Interviewer: The target here is a DNA-binding MarR family transcriptional regulator from Actinomycetes, and the binder is a 93-residue minibinder. How does the starting design sit?
Target sequence: MSDSPATLRDLLMATTRTLRKRWHERIRPWELSPHEHRALRVIGNADEPARLGVVAKSLRIVPRSVTEVVDRLESRGLTERLPDPADRRAVCVQLTSDGRRLLTELDAARDADAAEVFTRLDAAERAELARLLRKLADGHDADGHDRESRDGNSVASANEGP
Starting binder sequence: GRRRGEYAVEFEKLLAEFRAEGKSIAQMRNGLADVYEQRIGELYQEIFRLEDEGPDDPEIKAQIAALEAEIDELDESMFEAIQELARRAAAAQ

Predicted structure:
């Protein structure tokens, strides 16, 4: 049985490793650490300048570490600090125009990488794969009750790259 | 020295943090994946640094191979953690 559950697990793990390696190799020229990359996303997704404490919580790192990450981003011209308009004693951070451009480039690189990888599958095959991966990720059985949101996010793998 | 503990992820501690934050099961799954992916990315950064230092040095190549094995172990652990979360969600029904 070439398609046993153990074989399927091995295939899935091998595919995930390939996707993750491709992604990290693709983003290598931007020379961003994982914390720097995630900080750019958190800061760029905020509707207003983000407090350093909020960034630290999102990254699950201590405040001293987020200061170092933001310092490195600022030294590269990607972020800038400013006072919180609601509390002059607080420091906020936002993307510069260069920082926003870089994040847009990373998003385009992610989209291009995904498109390149999945061109081997036609539209029907991609739809069926997505259905199956969601089924595996949701944790309910065939007759079961679904306690989780059906937000469509399946296996949290390299496909959720920055 | 052994570097495995430096990059390891503690499943139960993360779940306790997620529960204290009021996250749904879907949010916990995404949060677990994010933490594992962050730590794997750190290992890739170290690999790239080593490649820049001496790409043909046999000792550096051996260190890179060890980091790649550690990435494989983290990848397995992430898959297992997400499956365990799914099992617990199903059992709570």
């Amino acid at each position: 049985m070439s398609d046993s559950p153990a074989t399927l697990r091995d295939l899935l793990m091998a595919t995930t490793r390939t996707l993750r390696k491709r992604w990290h190799e693709r983003i290598r020229p931007w020379e961003l650490s994982p914390h720097e990359h995630r900080a750019l996303r958190v800061i760029g997704n905020a509707d207003e300048p983000a407090r350093l404490g909020v960034v630290a919580k999102s990254l699950r790192i201590v405040p001293r570490s987020v200061t170092e990450v933001v310092d490195r981003l600022e030294s590269r011209g990607l972020t800038e600090r400013l006072p919180d308009p609601a509390d002059r004693r607080a420091v906020c951070v936002q993307l510069t125009s260069d920082g926003r451009r870089l994040l847009t480039e990373l998003d385009a690189a992610r989209d291009a990488d995904a498109a390149e990888v999945f061109t081997r599958l036609d539209a029907a095959e991609r739809a069926e794969l997505a259905r199956l991966l969601r089924k595996l990720a949701d944790g309910h059985d065939a007759d079961g009750h679904d306690r989780e949101s059906r937000d469509g996010n399946s296996v949290a793998s390299a496909n959720e790259g920055p | 020295g052994r570097r495995r503990g430096e990059y390891a992820v503690e499943f139960e501690k993360l779940l306790a943090e997620f529960r204290a934050e009021g996250k749904s099961i879907a949010q916990m799954r995404n949060g677990l994946a994010d933490v594992y992916e962050q730590r794997i990315g750190e290992l890739y950064q170290e690999i790239f640094r080593l490649e820049d230092e001496g790409p043909d040095d046999p000792e550096i190549k051996a260190q890179i191979a060890a980091l790649e094995a550690e990435i494989d172990e983290l990848d397995e652990s992430m898959f297992e953690a997400i499956q365990e979360l799914a099992r617990r969600a199903a059992a709570a029904q």

Designer: It is a three-helix protein, and helix 2 makes the most contacts. There, binder Phe48 packs on target His24, Glu25 and Arg28, while Tyr44 covers target Arg20, Lys21 and His24. Helix 1 reaches target Arg60 through Phe18 and Glu21. Helix 3 lays acids and Phe79 along target Arg9, Met13, Arg17 and Arg20. The target surface is rich in arginine, so acidic side chains have many partners. All of this, structures and binding outcomes alike, comes from a prediction model; no assay has measured any of it.

Interviewer: Does the K23I, E37Q, A89G, Q93P mutant enhance binding?

Designer: In the reference, Lys23, in a loop, sits near target Arg60, like charge facing like. Glu37 on helix 2 forms a salt bridge with target Arg20. Ala89 has no steady contact, and Gln93, at the chain's end, only grazes the target. The prediction is no: binding is reduced, and the reference stays. Ile23 removes the charge clash but finds no steady partner, and Gln37 hardly meets Arg20. Losing that charge pair is a plausible cause, though four mutations came together.

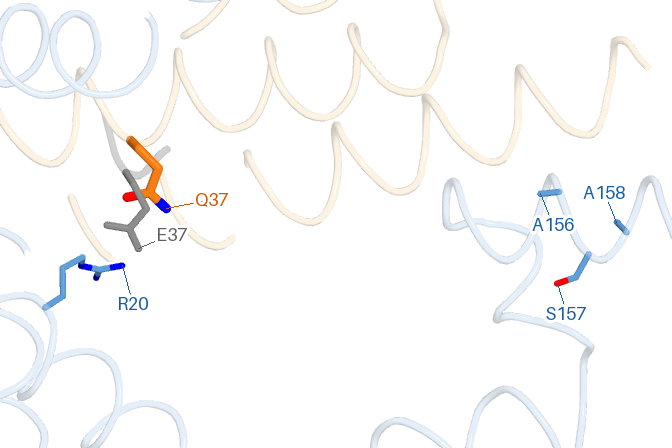
E37Q on the binder, with target Arg20 and Ala156 to Ala158; old side chain gray, new one orange, target residues blue. Dashes in these pictures mark polar contacts in a single prediction; the description keeps to bonds found in a majority of the models.

Interviewer: Classify the effect of D34E, Q38F, G41A, E42L, all on helix 2.

Designer: Asp34 packs on and salt-bridges target Arg38. Gln38 packs on target Pro34 and His35, and its side chain hydrogen-bonds to His35 and to Pro34's backbone. Gly41 and Glu42 make only slight contact near Pro34. Predicted binding is increased, so all four mutations carry forward. Phe38 now packs on target Pro34, His35 and Arg38, Ala41 and Leu42 pack on Pro34, and Glu34 keeps the salt bridge. Nonpolar side chains probably suit the Pro34 patch better than polar ones, but no single mutation can claim the gain.

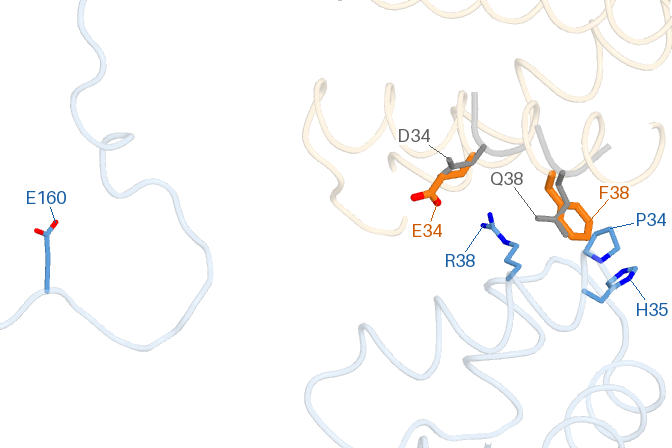
Q38F and D34E on the binder, beside target Pro34, His35, Arg38 and Glu160.

Interviewer: Is the F38W, A41L mutant worse at binding than the reference?

Designer: Those are the residues just described: Phe38 on target Pro34, His35 and Arg38, and Ala41 on Pro34. Yes, it is predicted to be far worse, and the reference stays. The model finds no placement it trusts, so there are no new contacts to read. Both side chains grow, and one or both may be too big for the space.

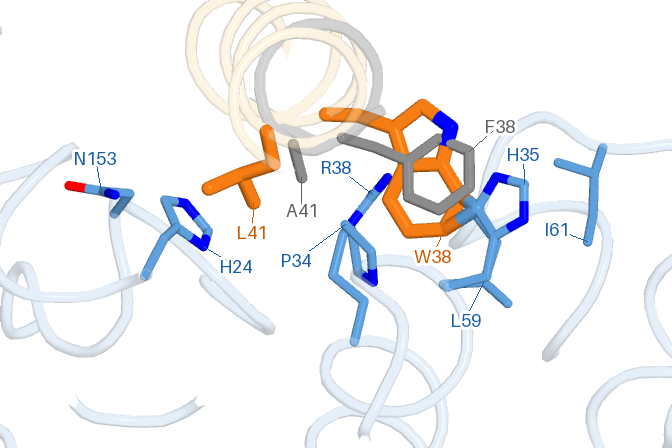
F38W and A41L on the binder, with target residues including Pro34, His35, Arg38 and Leu59.

Interviewer: Say whether F48W with I82V raises binding.

Designer: Phe48 on helix 2 packs on target His24, Glu25 and Arg28, and its backbone hydrogen-bonds to Arg28. Ile82 on helix 3 has no steady contact. It does, by prediction, and both mutations join the reference. Trp48 packs on His24 and Arg28 and keeps the backbone bond. Elsewhere, Glu51 gains a salt bridge with target Arg28 and Asp75 one with Arg17, while Leu14 loses its packing on Arg60. The larger aromatic surface beside Arg28 may help; Val82 only brushes the target, but its share is untested.

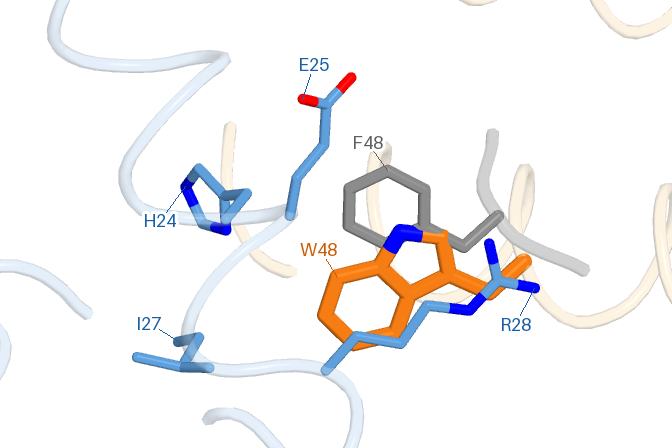
F48W on the binder, with target His24, Glu25, Ile27 and Arg28.

Interviewer: What's the likely effect of A86N and Q93E?

Designer: Neither Ala86, on helix 3, nor Gln93, near the end of the chain, holds a steady contact in the reference. The model expects no real change, so neither mutation is kept. Asn86 still touches nothing steadily, and Glu93 only skims target Arg147. Opposite charges could attract there, but so slight a contact probably adds little.

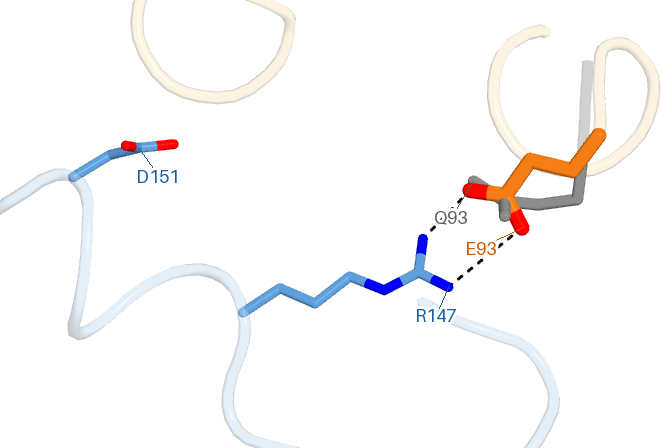
Q93E on the binder, near target Arg147 and Asp151.

Interviewer: Would you expect Q45D and E51K to destabilise the complex?

Designer: Both are on helix 2. Gln45 packs on target Ser33 and Pro34, and Glu51 salt-bridges Arg28. No, the complex is predicted to be more stable, and both mutations carry forward. Asp45 packs on target His35, and its side chain hydrogen-bonds to His35 and to that residue's backbone. Lys51 gives up Arg28 and pairs with target Glu25 instead. On helix 1, Leu14 regains Arg60 and Glu21 packs on Lys57, though Phe38 and Leu42 lose their packing on Pro34. The likely reason is better-matched polar partners, with credit shared between the two.

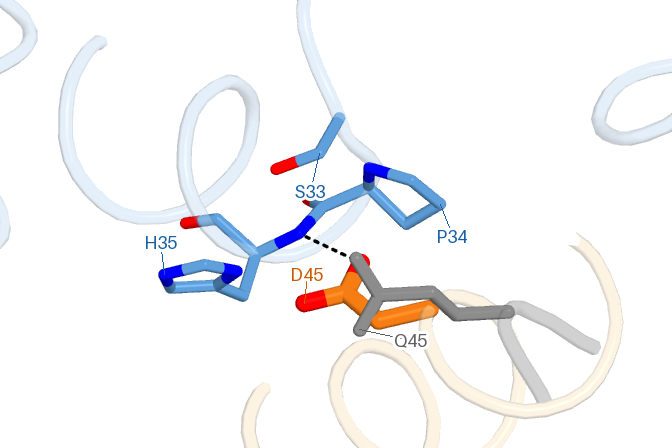
Q45D on the binder, facing target Ser33, Pro34 and His35.

Interviewer: Does the L14M, R39F, I40A, E68K mutant enhance binding?

Designer: Leu14 packs on target Arg60, and Arg39's side chain hydrogen-bonds to Arg60's backbone. Ile40 packs on target Arg20, and Glu68, on helix 3, salt-bridges Lys21. No, predicted binding drops by a large margin, and the reference stays. With no reliable pose, the new contacts are unknown. E68K would set like charge against Lys21, a likely contributor, but the four mutations can't be separated.

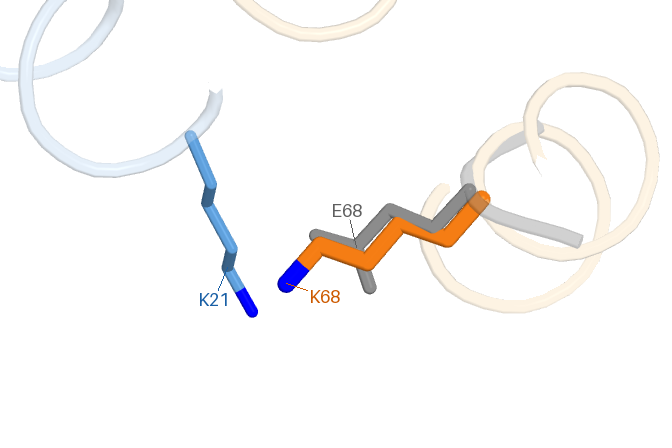
E68K on the binder, laid onto the reference's pose, with target Lys21.

Interviewer: Classify the effect of E34F and E76K.

Designer: Glu34 salt-bridges target Arg38 and packs on Val42. Glu76, on helix 3, salt-bridges Arg9 and Arg17 and packs on Met13. Predicted binding is sharply decreased, so neither is kept. Phe34 packs on target Arg38 and Pro162, and Lys76 touches only Met13. Asp45 also loses its bond to His35's backbone. The likely reason is that two acids facing arginines are gone, one replaced by a positive charge.

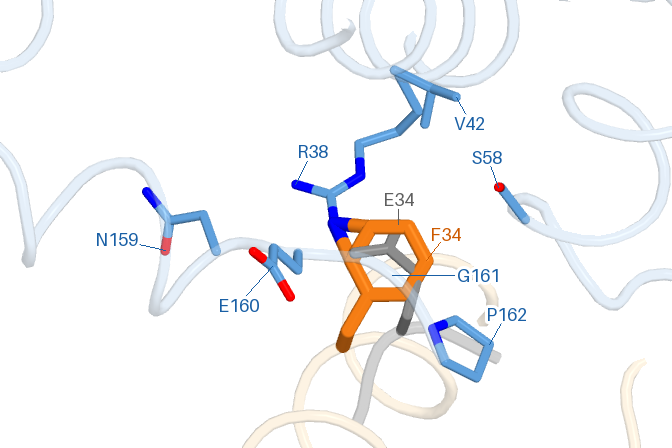
E34F on the binder, with target residues including Arg38, Val42 and Pro162.

Interviewer: Is the A41S, L42A, Y44K, F79P mutant worse at binding than the reference?

Designer: Ala41 packs on target Pro34 and His35, Leu42 on His35, and Tyr44 on Arg20, His24 and Pro34. Phe79, on helix 3, packs on Arg9 and Met13. Yes, the prediction is far worse, and the reference stays. Again the model commits to no pose. Proline tends to break helices, and Lys44 would bring positive charge near Arg20; either could contribute, but the bundle hides which matters.

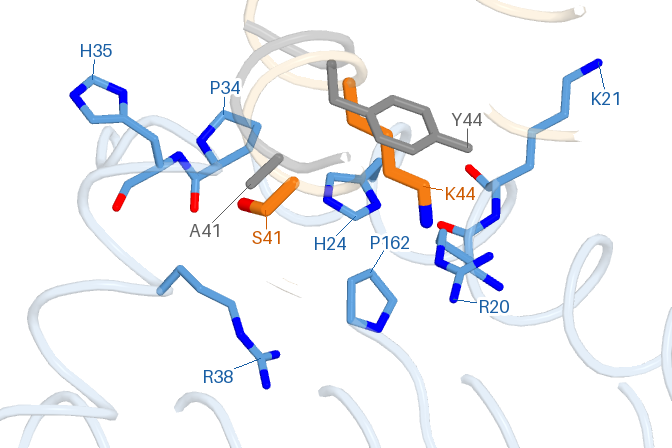
Y44K and A41S on the binder, laid onto the reference's pose, with target residues including Arg20, His24, Pro34 and His35.

Interviewer: Say whether F38L with A86L raises binding.

Designer: Phe38 now packs on target His35, Arg38, Leu59 and Ile61, while Ala86 has no steady contact. It doesn't; the model has it lowering binding, so the reference stays. Leu38 packs on Arg38, Leu59 and Arg60, missing His35 and Ile61. Leu86 gains packing on target His140, yet Glu21 loses both Lys57 and Arg60. Leucine has no aromatic ring to offer His35, which may be part of the cost.

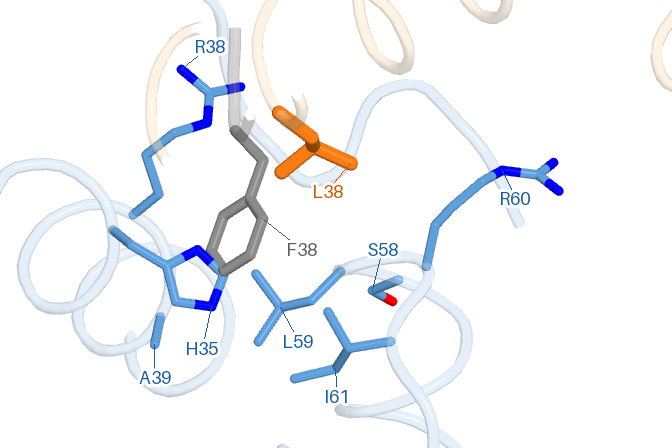
F38L on the binder, with target residues including His35, Arg38, Leu59 and Ile61.

Interviewer: What's the likely effect of E17W, I25V, D45E, D52E?

Designer: Glu17, on helix 1, salt-bridges target Arg60. Ile25 has no steady contact, Asp45 holds His35, and Asp52 salt-bridges Arg28. A large loss in binding is predicted, and none of the four is kept. Trp17 packs on target Lys57 and Arg60 but can't form a salt bridge. Glu45 packs on Pro34 and loses its bonds to His35, while Glu52 keeps Arg28. Glu21 also lets go of Arg60. Lost charge pairing at Arg60 is a likely factor, alongside the longer acid at position 45.

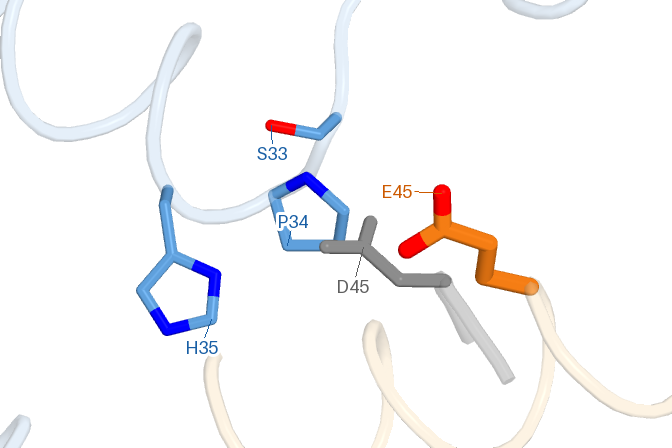
D45E on the binder, with target Ser33, Pro34 and His35.

Interviewer: Would you expect E59D and M78Q to destabilise the complex?

Designer: On helix 3, Glu59 has no steady contact and Met78 just brushes target Arg20. No, predicted stability stays about the same, and the reference is unchanged. Asp59 and Gln78 make no steady contact either, so there was probably little to lose.

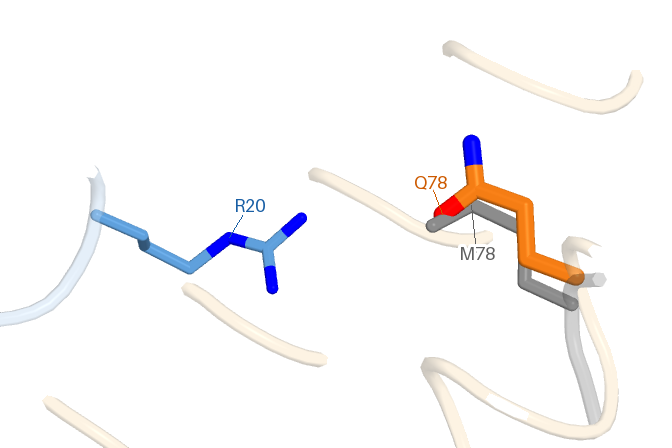
M78Q on the binder, near target Arg20.

Interviewer: Does the A26S, K61Q mutant enhance binding?

Designer: Neither Ala26, on helix 2, nor Lys61, on helix 3, has a steady target contact. No, binding is predicted to be about unaltered, and the reference stays. The new side chains find no steady partner, which fits positions lying outside the working interface.

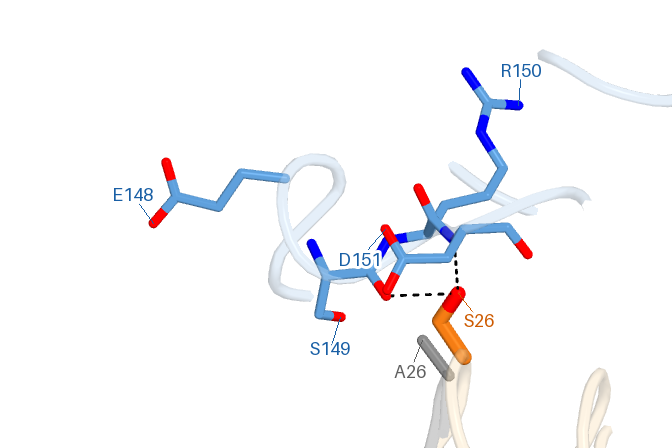
A26S on the binder, near target Glu148 to Asp151.

Interviewer: Classify the effect of F79L and Q83L, both on helix 3.

Designer: Phe79 packs on target Arg9 and Met13; Gln83 has no steady contact. Predicted binding is roughly unchanged, so neither is adopted. Leu79 keeps Met13 but not Arg9, and Leu83 lightly meets target Leu136. Asp75 and Glu76 both lose salt bridges with Arg17, so the contacts alone don't explain why the result is flat.

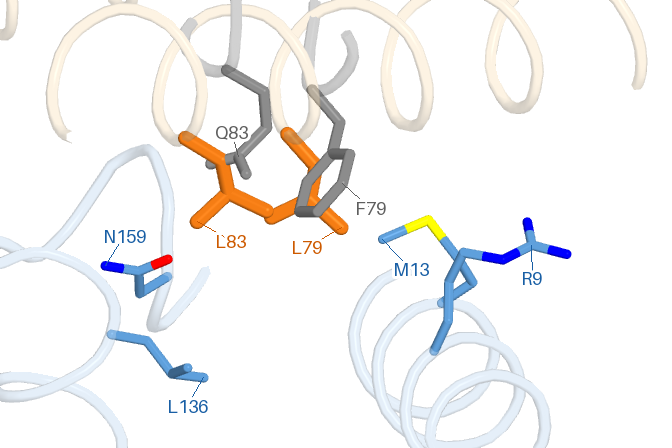
F79L and Q83L on the binder, with target Arg9, Met13, Leu136 and Asn159.

Interviewer: Is the A26S, Q83L mutant worse at binding than the reference?

Designer: Both positions lack steady contacts in the reference. No, it is predicted to be about equivalent, and the reference stays. Ser26 lightly touches target Asp151 and Leu83 finds nothing steady, so neither probably has much to work with.

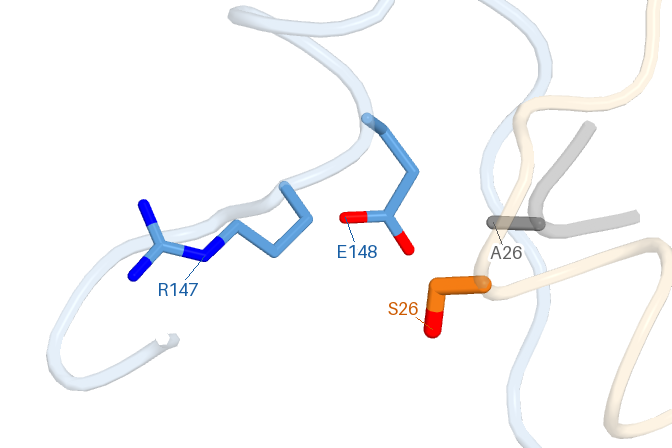
A26S on the binder, near target Arg147 and Glu148.

Interviewer: Which design stands as the overall best?

Designer: The reference formed by Q45D and E51K, which also carries D34E, Q38F, G41A, E42L, F48W and I82V. It is predicted to bind far better than the starting design.
Final binder sequence: GRRRGEYAVEFEKLLAEFRAEGKSIAQMRNGLAEVYEFRIALLYDEIWRLKDEGPDDPEIKAQIAALEAEIDELDESMFEAVQELARRAAAAQ

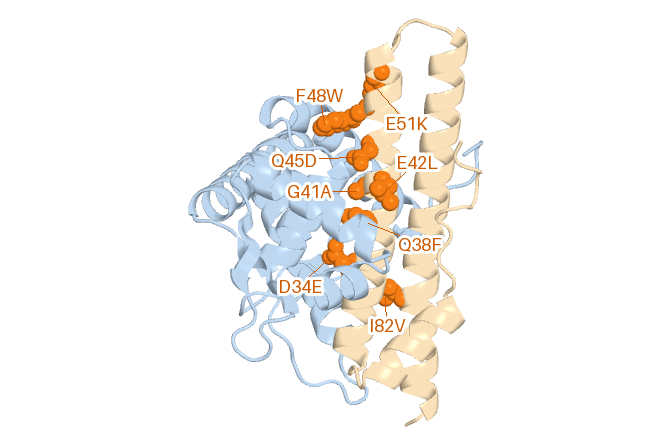
The whole final complex, target pale blue and binder pale orange, with side chains that differ from the start as orange spheres.

Interviewer: So what does this target want from a binder?

Designer: The predictions favor a helix 2 that mixes nonpolar and charged side chains. Position 38 does best with phenylalanine, near target His35, Arg38, Leu59 and Ile61; the mutants with tryptophan or leucine there fare worse, though each carries a second mutation. Small alanine at 41 and leucine at 42 suit the Pro34 and His35 patch. Tryptophan at 48 covers Arg28 and its neighbors.

Charge needs matching residue by residue. Acids at 34, 37, 52, 68, 72, 75 and 76 face target arginines or Lys21, as do Glu17 and Glu21 on helix 1. Lysine at 51 works in the final design because target Glu25 is there to meet it. At 45, aspartate bonds with His35, and the mutant with the longer glutamate loses those bonds.

What to avoid, with the caution that these mutations were bundled, is removing or reversing the acids that face arginines, adding bulk around 38 and 41, and putting proline at 79, where leucine seems tolerated. Changes at 26, 59, 61, 78 and 83 look neutral, so the predictions favor spending effort elsewhere.